The binder covered a patch on UPF0102 protein CO145_01405 made up of the N-terminal helix, a neighbouring pair of strands with the turn that joins them, and a nearby loop. The structures described here were modelled, and every effect on binding was predicted by scoring the interface computationally, not measured in an experiment.

Target sequence: MDTKKVGNFGERIAEKYLKDKGYQILDKNYSFRIPGNPQKGEIDIVAKKSDIISFIEVKTLLEGGSPSLISPEEKVNFGKQRKLVRTAESWLMTKRIPLNSKWQIDVISVRMTQGKAKISHFENAIPY

Starting minibinder, 75 residues: QDEPEIPFFQFGPELVAMLLSAVRQARAGAERALANAGELDPDEVEEKVALYRAFRRIYLGYRRGLAEELRRRRQ

A model of the two together, with the target as the first chain:
């Protein structure tokens, strides 16, 4: 099993959480090739609630898994933060979202335990 | 920042199928890594085995939660 399959599973759980909380899912797995960057920017989920568009990074942890798969809900580093912001801006421009629309970047941590998915939702976690 | 919990037995059939698929694929990955351990980075082999064990524990927790729910419904 590669980390992509673990991430996909966590994203489906995060999607369920968001729908249960009244979010409308607008997009999933959006990507954008940022000029001058060899790696593309990616947004796992784009969702909307109360006229706020949330761009969501999902981090999935398997308790008792490998160190790379049990990473804590740590802060996104500066390079990743910049890519998230630029990718979110690309989505907004491509969808012709009005410039004065409210949006934020959230982090959702999905911690898989022996019978439950524990979800931590950090709203507006990445400044822009 | 809430930490709501979703018991696995409340997963719909698609999420359950994804869990089963993840367990099977992780098992196969661990088996292949063990069979080729002499040619692989030992850390890679350990990662594959740990991944399988983690998904197996999650799946067994799902089964326990389902059994508990079925008992509750009979009352």
């Amino acid at each position: 099993m590669d980390t992509k399959k673990v991430g996909n599973f966590g994203e489906r759980i995060a999607e369920k959480y968001l729908k249960d909380k009244g979010y409308q899912i607008l997009d999933k797995n959006y990507s954008f090739r940022i000029p001058g960057n060899p790696q593309k920017g990616e947004i796992d989920i784009v969702a909307k609630k109360s006229d706020i568009i949330s761009f969501i990074e999902v981090k999935t942890l398997l308790e008792g898994g490998s160190p790379s798969l049990i990473s804590p809900e740590e802060k996104v580093n500066f390079g990743k933060q910049r890519k998230l912001v630029r990718t979110a801006e690309s989505w907004l421009m491509t969808k012709r979202i009005p410039l004065n629309s409210k949006w934020q970047i959230d982090v959702i941590s999905v911690r898989m335990t022996q019978g439950k998915a524990k979800i931590s939702h950090f709203e507006n976690a990445i400044p822009y | 920042q809430d930490e709501p919990e979703i018991p696995f037995f409340q997963f719909g059939p698609e999420l359950v199928a994804m869990l089963l698929s993840a367990v099977r694929q992780a098992r196969a990955g661990a088996e292949r890594a063990l069979a080729n351990a002499g040619e692989l980075d030992p850390d890679e082999v350990e990662e594959k085995v740990a991944l399988y064990r983690a998904f197996r524990r999650i799946y067994l927790g799902y089964r326990r939660g389902l059994a508990e729910e079925l008992r509750r419904r009979r009352q």

The binder's N-terminal strand paired with the target strand that holds Ala117 and Ile119. Its first helix lay over target Phe9, and its second crossed target Leu62. Each step mutated the parent, meaning the best design up to that point, and was ranked against it. All mutations were in the binder.

Phe55Tyr ranked about level with the starting design. In the second helix, Phe55 had rested against target Val6 and Leu62. Tyrosine kept Leu62 but exchanged Val6 for Phe9, and binder Arg57 stopped leaning on target Gly64. The added hydroxyl apparently rearranged the packing without improving it, so phenylalanine stayed.

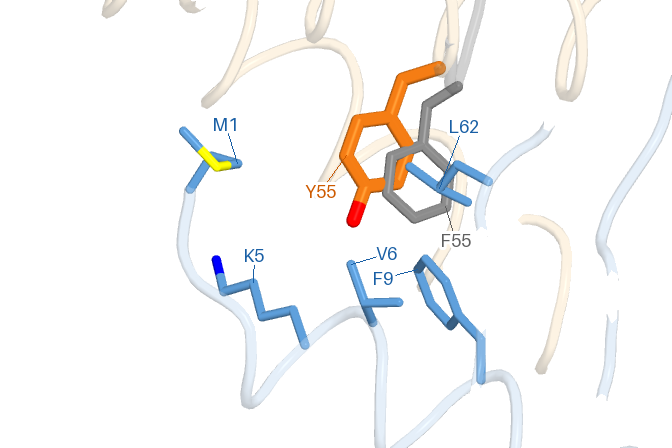
Phe55Tyr near target Val6, Phe9 and Leu62, with the old side chain in gray, the new one in orange and target residues in blue. Each close-up shows one of several predicted models, with close polar atoms joined by dashes; some don't hold up in repeat predictions, and the text doesn't count them.

With Pro7Asn, the ranking hardly moved. Proline, in the binder strand, had only grazed target Gly115 and Lys116, and the asparagine could not be placed reliably. There was probably little contact to lose here, and the parent was kept.

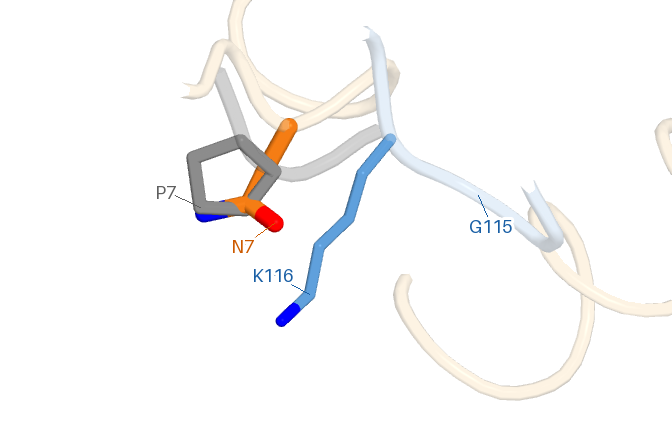
Pro7Asn beside target Gly115 and Lys116.

The double mutation Phe11Ile/Phe55Gln ranked worse and was dropped. Phe11, in the loop after the strand, had covered target Ile13, while Phe55 had covered target Val6 and Leu62. Neither replacement was modelled with confidence. Taking two aromatic rings off nonpolar surfaces is a plausible cause, but the loss could not be assigned to either mutation alone.

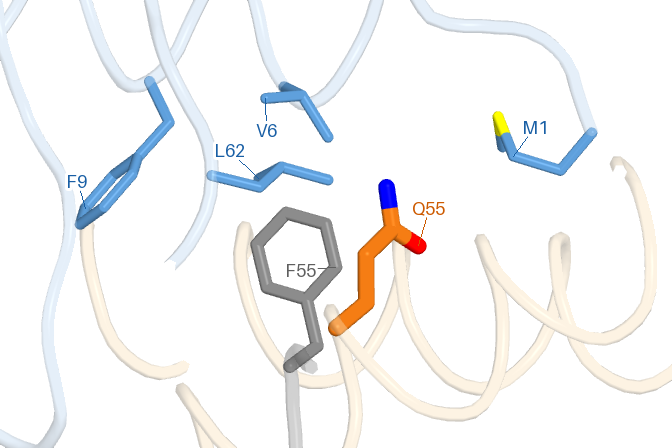
Phe55Gln with target Met1, Val6, Phe9 and Leu62.

Gln1Pro/Ile58Gln ranked better and became the parent. In the second helix, Ile58 had simply touched target Leu62. Glutamine kept that contact, reached target Met112 and Thr113, and hydrogen-bonded to the backbone of Met112, Gln114 and Gly115. An amide suits such a turn because it can both donate to and accept from exposed peptide groups. Position 1 only brushed the target before and after. Elsewhere, binder Asp2 gained a salt bridge to target Lys118 and binder Phe8 met target Phe9, while binder Glu3 lost its bond to target Ser120 and binder Pro4 let go of target Tyr17 and Ile119. This step alone could not divide the credit between the two mutations.

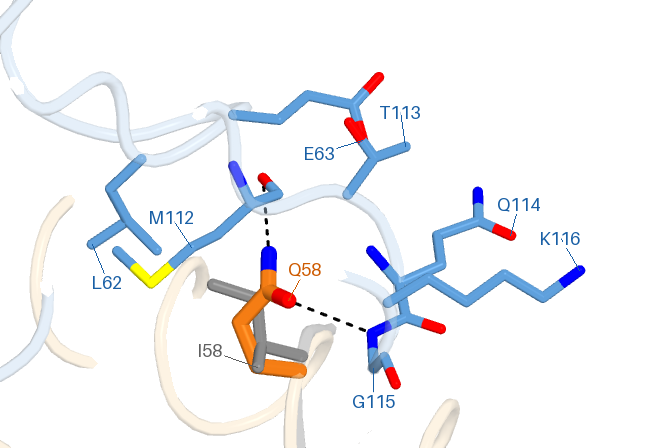
Ile58Gln with target Leu62, Glu63 and the stretch from Met112 to Lys116.

Leu19Phe, in the first helix, also ranked better and was carried forward. Both side chains lay against target Phe9, but a ring offers a broader face to another ring, which may explain the gain. Nearby, binder Leu15 shifted from target Phe9 and Ile13 to Lys16, and binder Gln58 added a main-chain hydrogen bond with target Gly115.

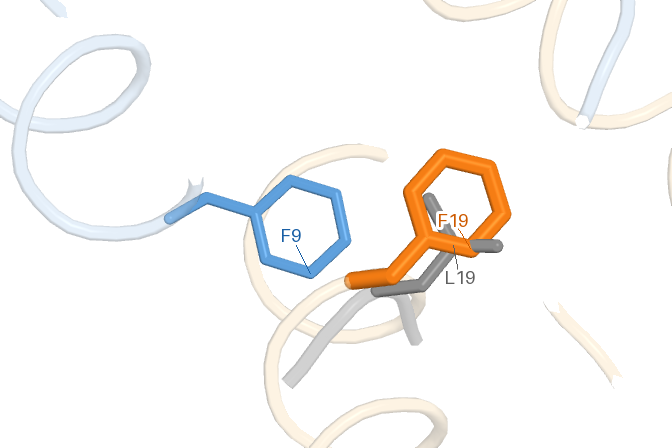
Leu19Phe next to target Phe9.

Glu3Asp/Phe11Met made no real difference to the ranking and was not kept. In this parent, Glu3 had contacted target Tyr17 and Ile119 and formed a salt bridge with Lys21; the shorter aspartate hydrogen-bonded to target Ser120 instead. Met11 retained the ring's contacts with target Ile13 and Lys16 but not Ala117, and binder Leu15 returned to target Phe9. The gains and losses may have offset each other.

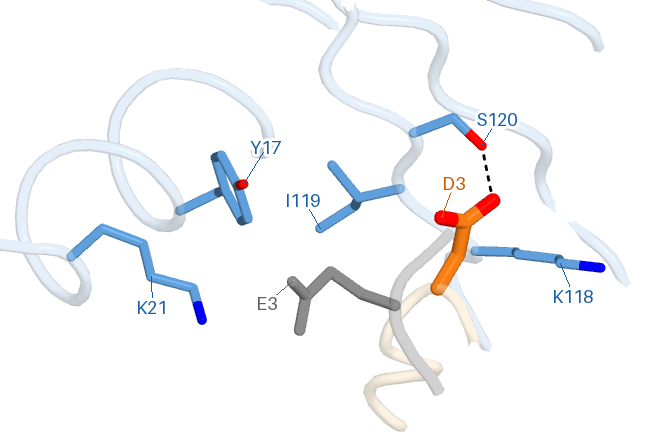
Glu3Asp with target Tyr17, Lys21, Ile119 and Ser120.

Gly61Thr ranked far worse, so glycine remained. This second-helix residue had been in faint contact with target Gln114 and Gly115, and the model gave no dependable position for threonine. A likely reading is that the helix passes too close to the target's turn to make room for a branched side chain.

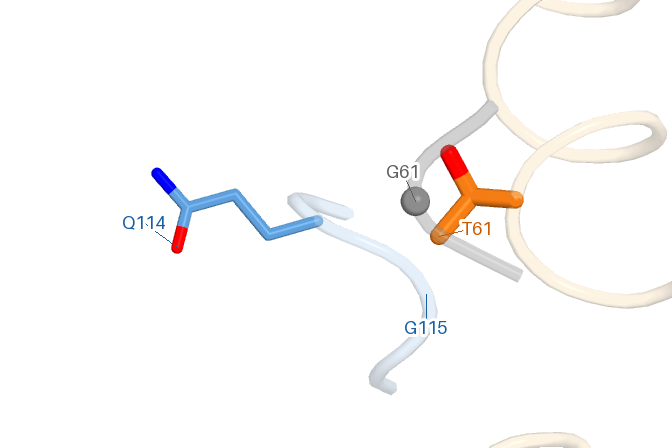
Gly61Thr beside target Gln114 and Gly115.

The Arg32Tyr variant ranked alongside the parent and did not replace it. Neither residue made a lasting contact with the target from this part of the first helix. Binder Pro7 picked up target Lys116 and binder Leu15 picked up target Phe9, with no evident benefit.

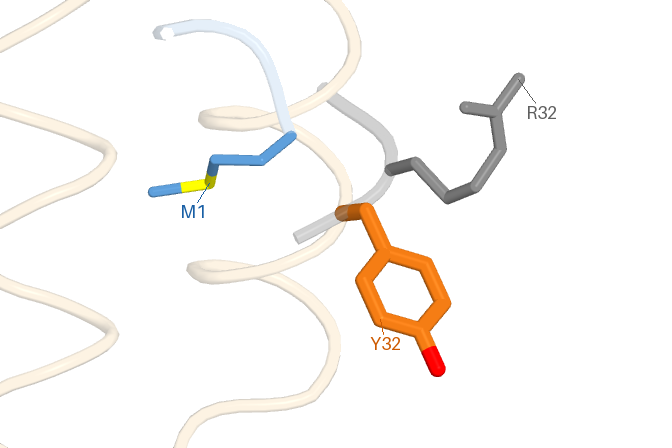
Arg32Tyr shown with target Met1.

Reversing a charge with Arg64Glu left the ranking essentially unchanged, and the parent stood. Arginine had by now only skimmed target Gln114, and glutamate found no consistent partner, though binder Leu15 again met target Phe9. Charge seemed to matter little at this edge of the interface.

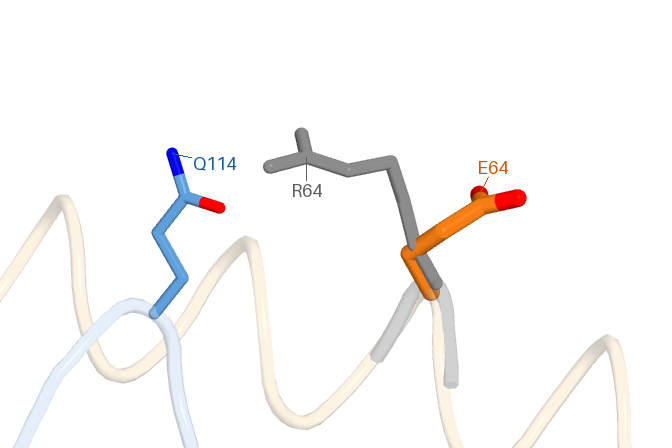
Arg64Glu shown with target Gln114.

Gln58Ile, a return to the starting residue, ranked far worse and was rejected. Isoleucine still touched target Leu62 and Met112 and kept the main-chain bond with Gly115. Its hydrocarbon side chain, however, could not replace glutamine's hydrogen bonds to the target backbone at Glu63, Met112, Gln114 and Gly115, and the Thr113 contact also went. Contacts shifted along the binder strand and at binder Leu15 as well. Because Pro1 was still present, this step isolated the value of Gln58, which most likely lay in those polar bonds.

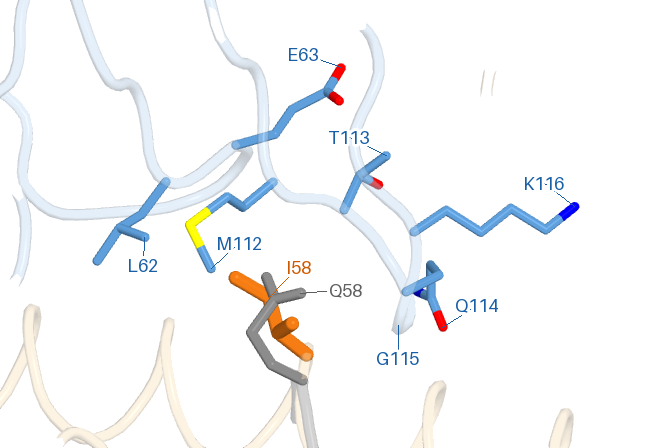
Gln58Ile with target Leu62, Glu63 and the stretch from Met112 to Lys116.

Pro4Val ranked better, giving a new parent. Proline had made only marginal contact with target Ala117, whereas valine settled against target Tyr17 and formed a main-chain hydrogen bond with Ile119. Valine favors an extended conformation and has the backbone NH that proline lacks, so it may have improved the strand pairing. Consistent with this, binder Asp2 gained a main-chain bond with target His121, a hydrogen bond to Tyr17 and a salt bridge with Lys21. In exchange, binder Glu3 and Phe11 lost their packing against target Ile119 and Ala117, respectively, and binder Gln58 lost its main-chain bond with target Gly115.

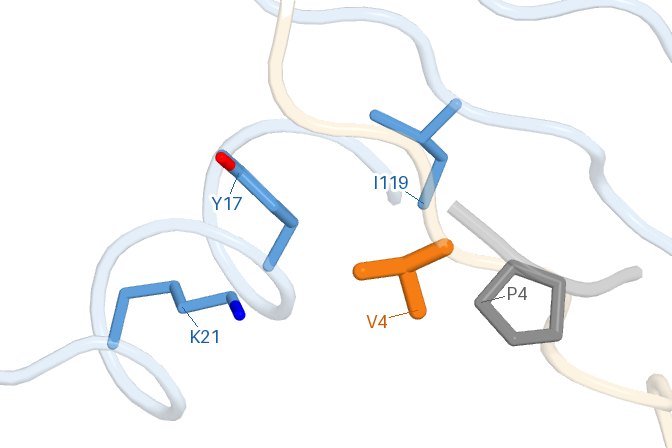
Pro4Val with target Tyr17, Lys21 and Ile119.

Gln25Ser ranked no better or worse than the parent and was set aside. Glutamine had lightly touched target Lys5 from the first helix, and serine sat against it more definitely. That closer contact apparently counted for little.

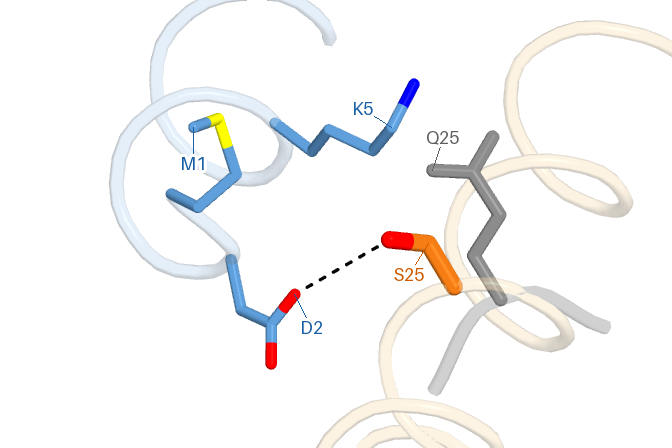
Gln25Ser with target Met1, Asp2 and Lys5.

The design carrying Ala22Ile ranked better and took over as parent. Alanine had made no stable contact, while isoleucine reached from the first helix to both target Met1 and Phe9. The larger nonpolar side chain probably filled unused space, extending the hydrophobic patch one helical turn beyond binder Phe19.

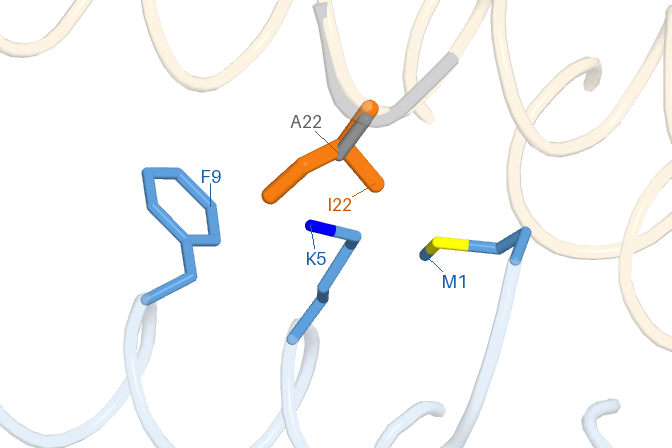
Ala22Ile with target Met1, Lys5 and Phe9.

Ala54Tyr ranked worse and was discarded. Like alanine, tyrosine contacted target Leu62, and it added a hydrogen bond to the backbone of target Met112. Yet binder Gln58 lost its hold on Leu62, and binder Lys48 lost a hydrogen bond to the backbone of target Met1. The bulky ring may have disturbed the seating of the second helix, costing more than its new bond returned.

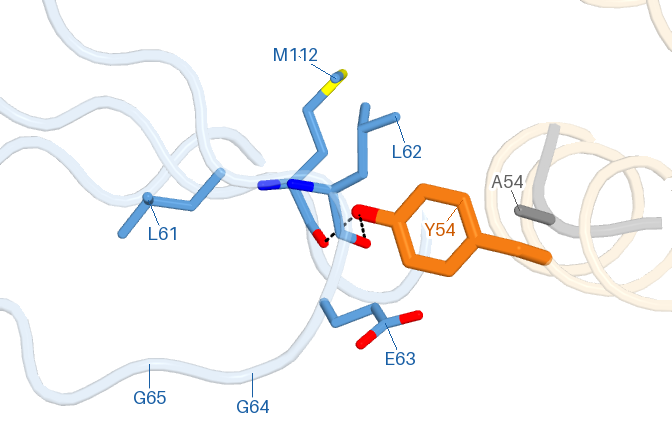
Ala54Tyr with target Leu61 through Gly65 and Met112.

After Asp2Asn, the design ranked much as before, and aspartate was retained. The neutral amide kept the main-chain bond with target His121, gave up the interactions with Tyr17 and Lys21, and hydrogen-bonded to target Glu123. The salt bridge therefore looked replaceable, at least while the strand stayed paired.

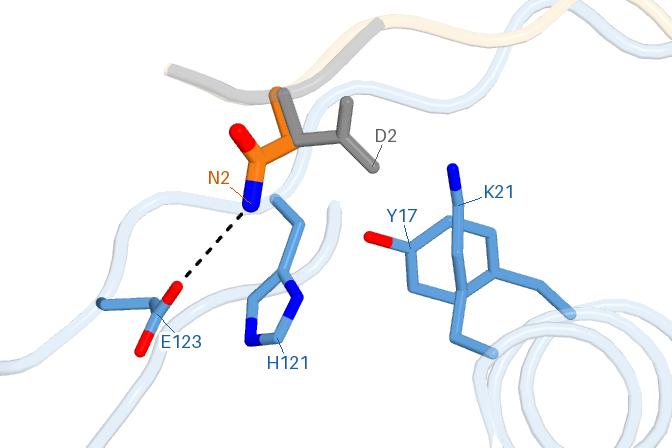
Asp2Asn with target Tyr17, Lys21, His121 and Glu123.

Phe11Leu/Gln25Ser ranked on a par with the parent, which stayed in place. Leucine contacted the same target residues as the ring had: Phe9, Ile13 and Lys16. Gln25 had by now been lying against target Met1 and Lys5, and serine hydrogen-bonded to Lys5 instead. Binder Ile6 lost target Lys16 and binder Leu15 lost target Phe9 without apparent cost. Position 11 thus did not seem to require an aromatic residue.

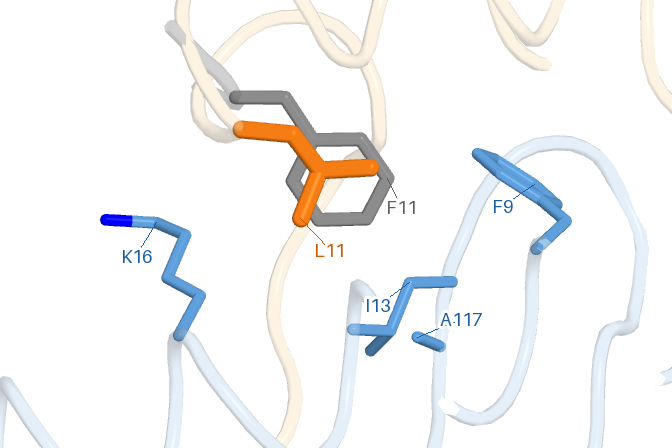
Phe11Leu with target Phe9, Ile13, Lys16 and Ala117.

The best design overall was Gln1Pro/Pro4Val/Leu19Phe/Ala22Ile/Ile58Gln. It ranked far better than the start, and its interface was predicted with confidence.

Its sequence: PDEVEIPFFQFGPELVAMFLSIVRQARAGAERALANAGELDPDEVEEKVALYRAFRRQYLGYRRGLAEELRRRRQ

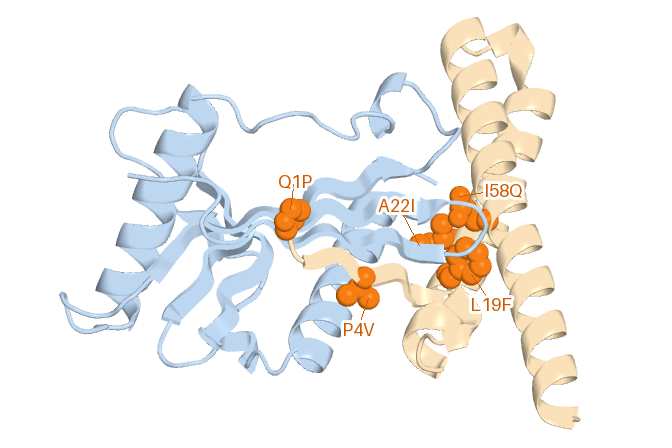
The whole final complex, with the target in pale blue, the binder in pale orange and the side chains that differ from the start as orange spheres.

Against this target, the predictions favor a binder strand paired along target Ala117 to His121, with valine preferred to proline at binder position 4. Binder Ile6 and Phe8 also lined this edge, though neither was varied. Around target Met1, Phe9 and Ile13, they favor substantial nonpolar side chains on the binder: phenylalanine at 19, isoleucine at 22, and phenylalanine at 11, where leucine or methionine also appeared acceptable. At the target's Met112 to Gly115 turn, they strongly favor glutamine over isoleucine at binder position 58, where an amide can bond to the exposed backbone.

Beside that glutamine, the predictions favor keeping binder Ala54 and especially Gly61 small, with an aromatic ring at 55. They argue against adding bulk at those small positions, or removing the rings at 11 and 55 together. The substitutions tried at binder positions 2, 7, 25, 32 and 64 had little effect on predicted binding.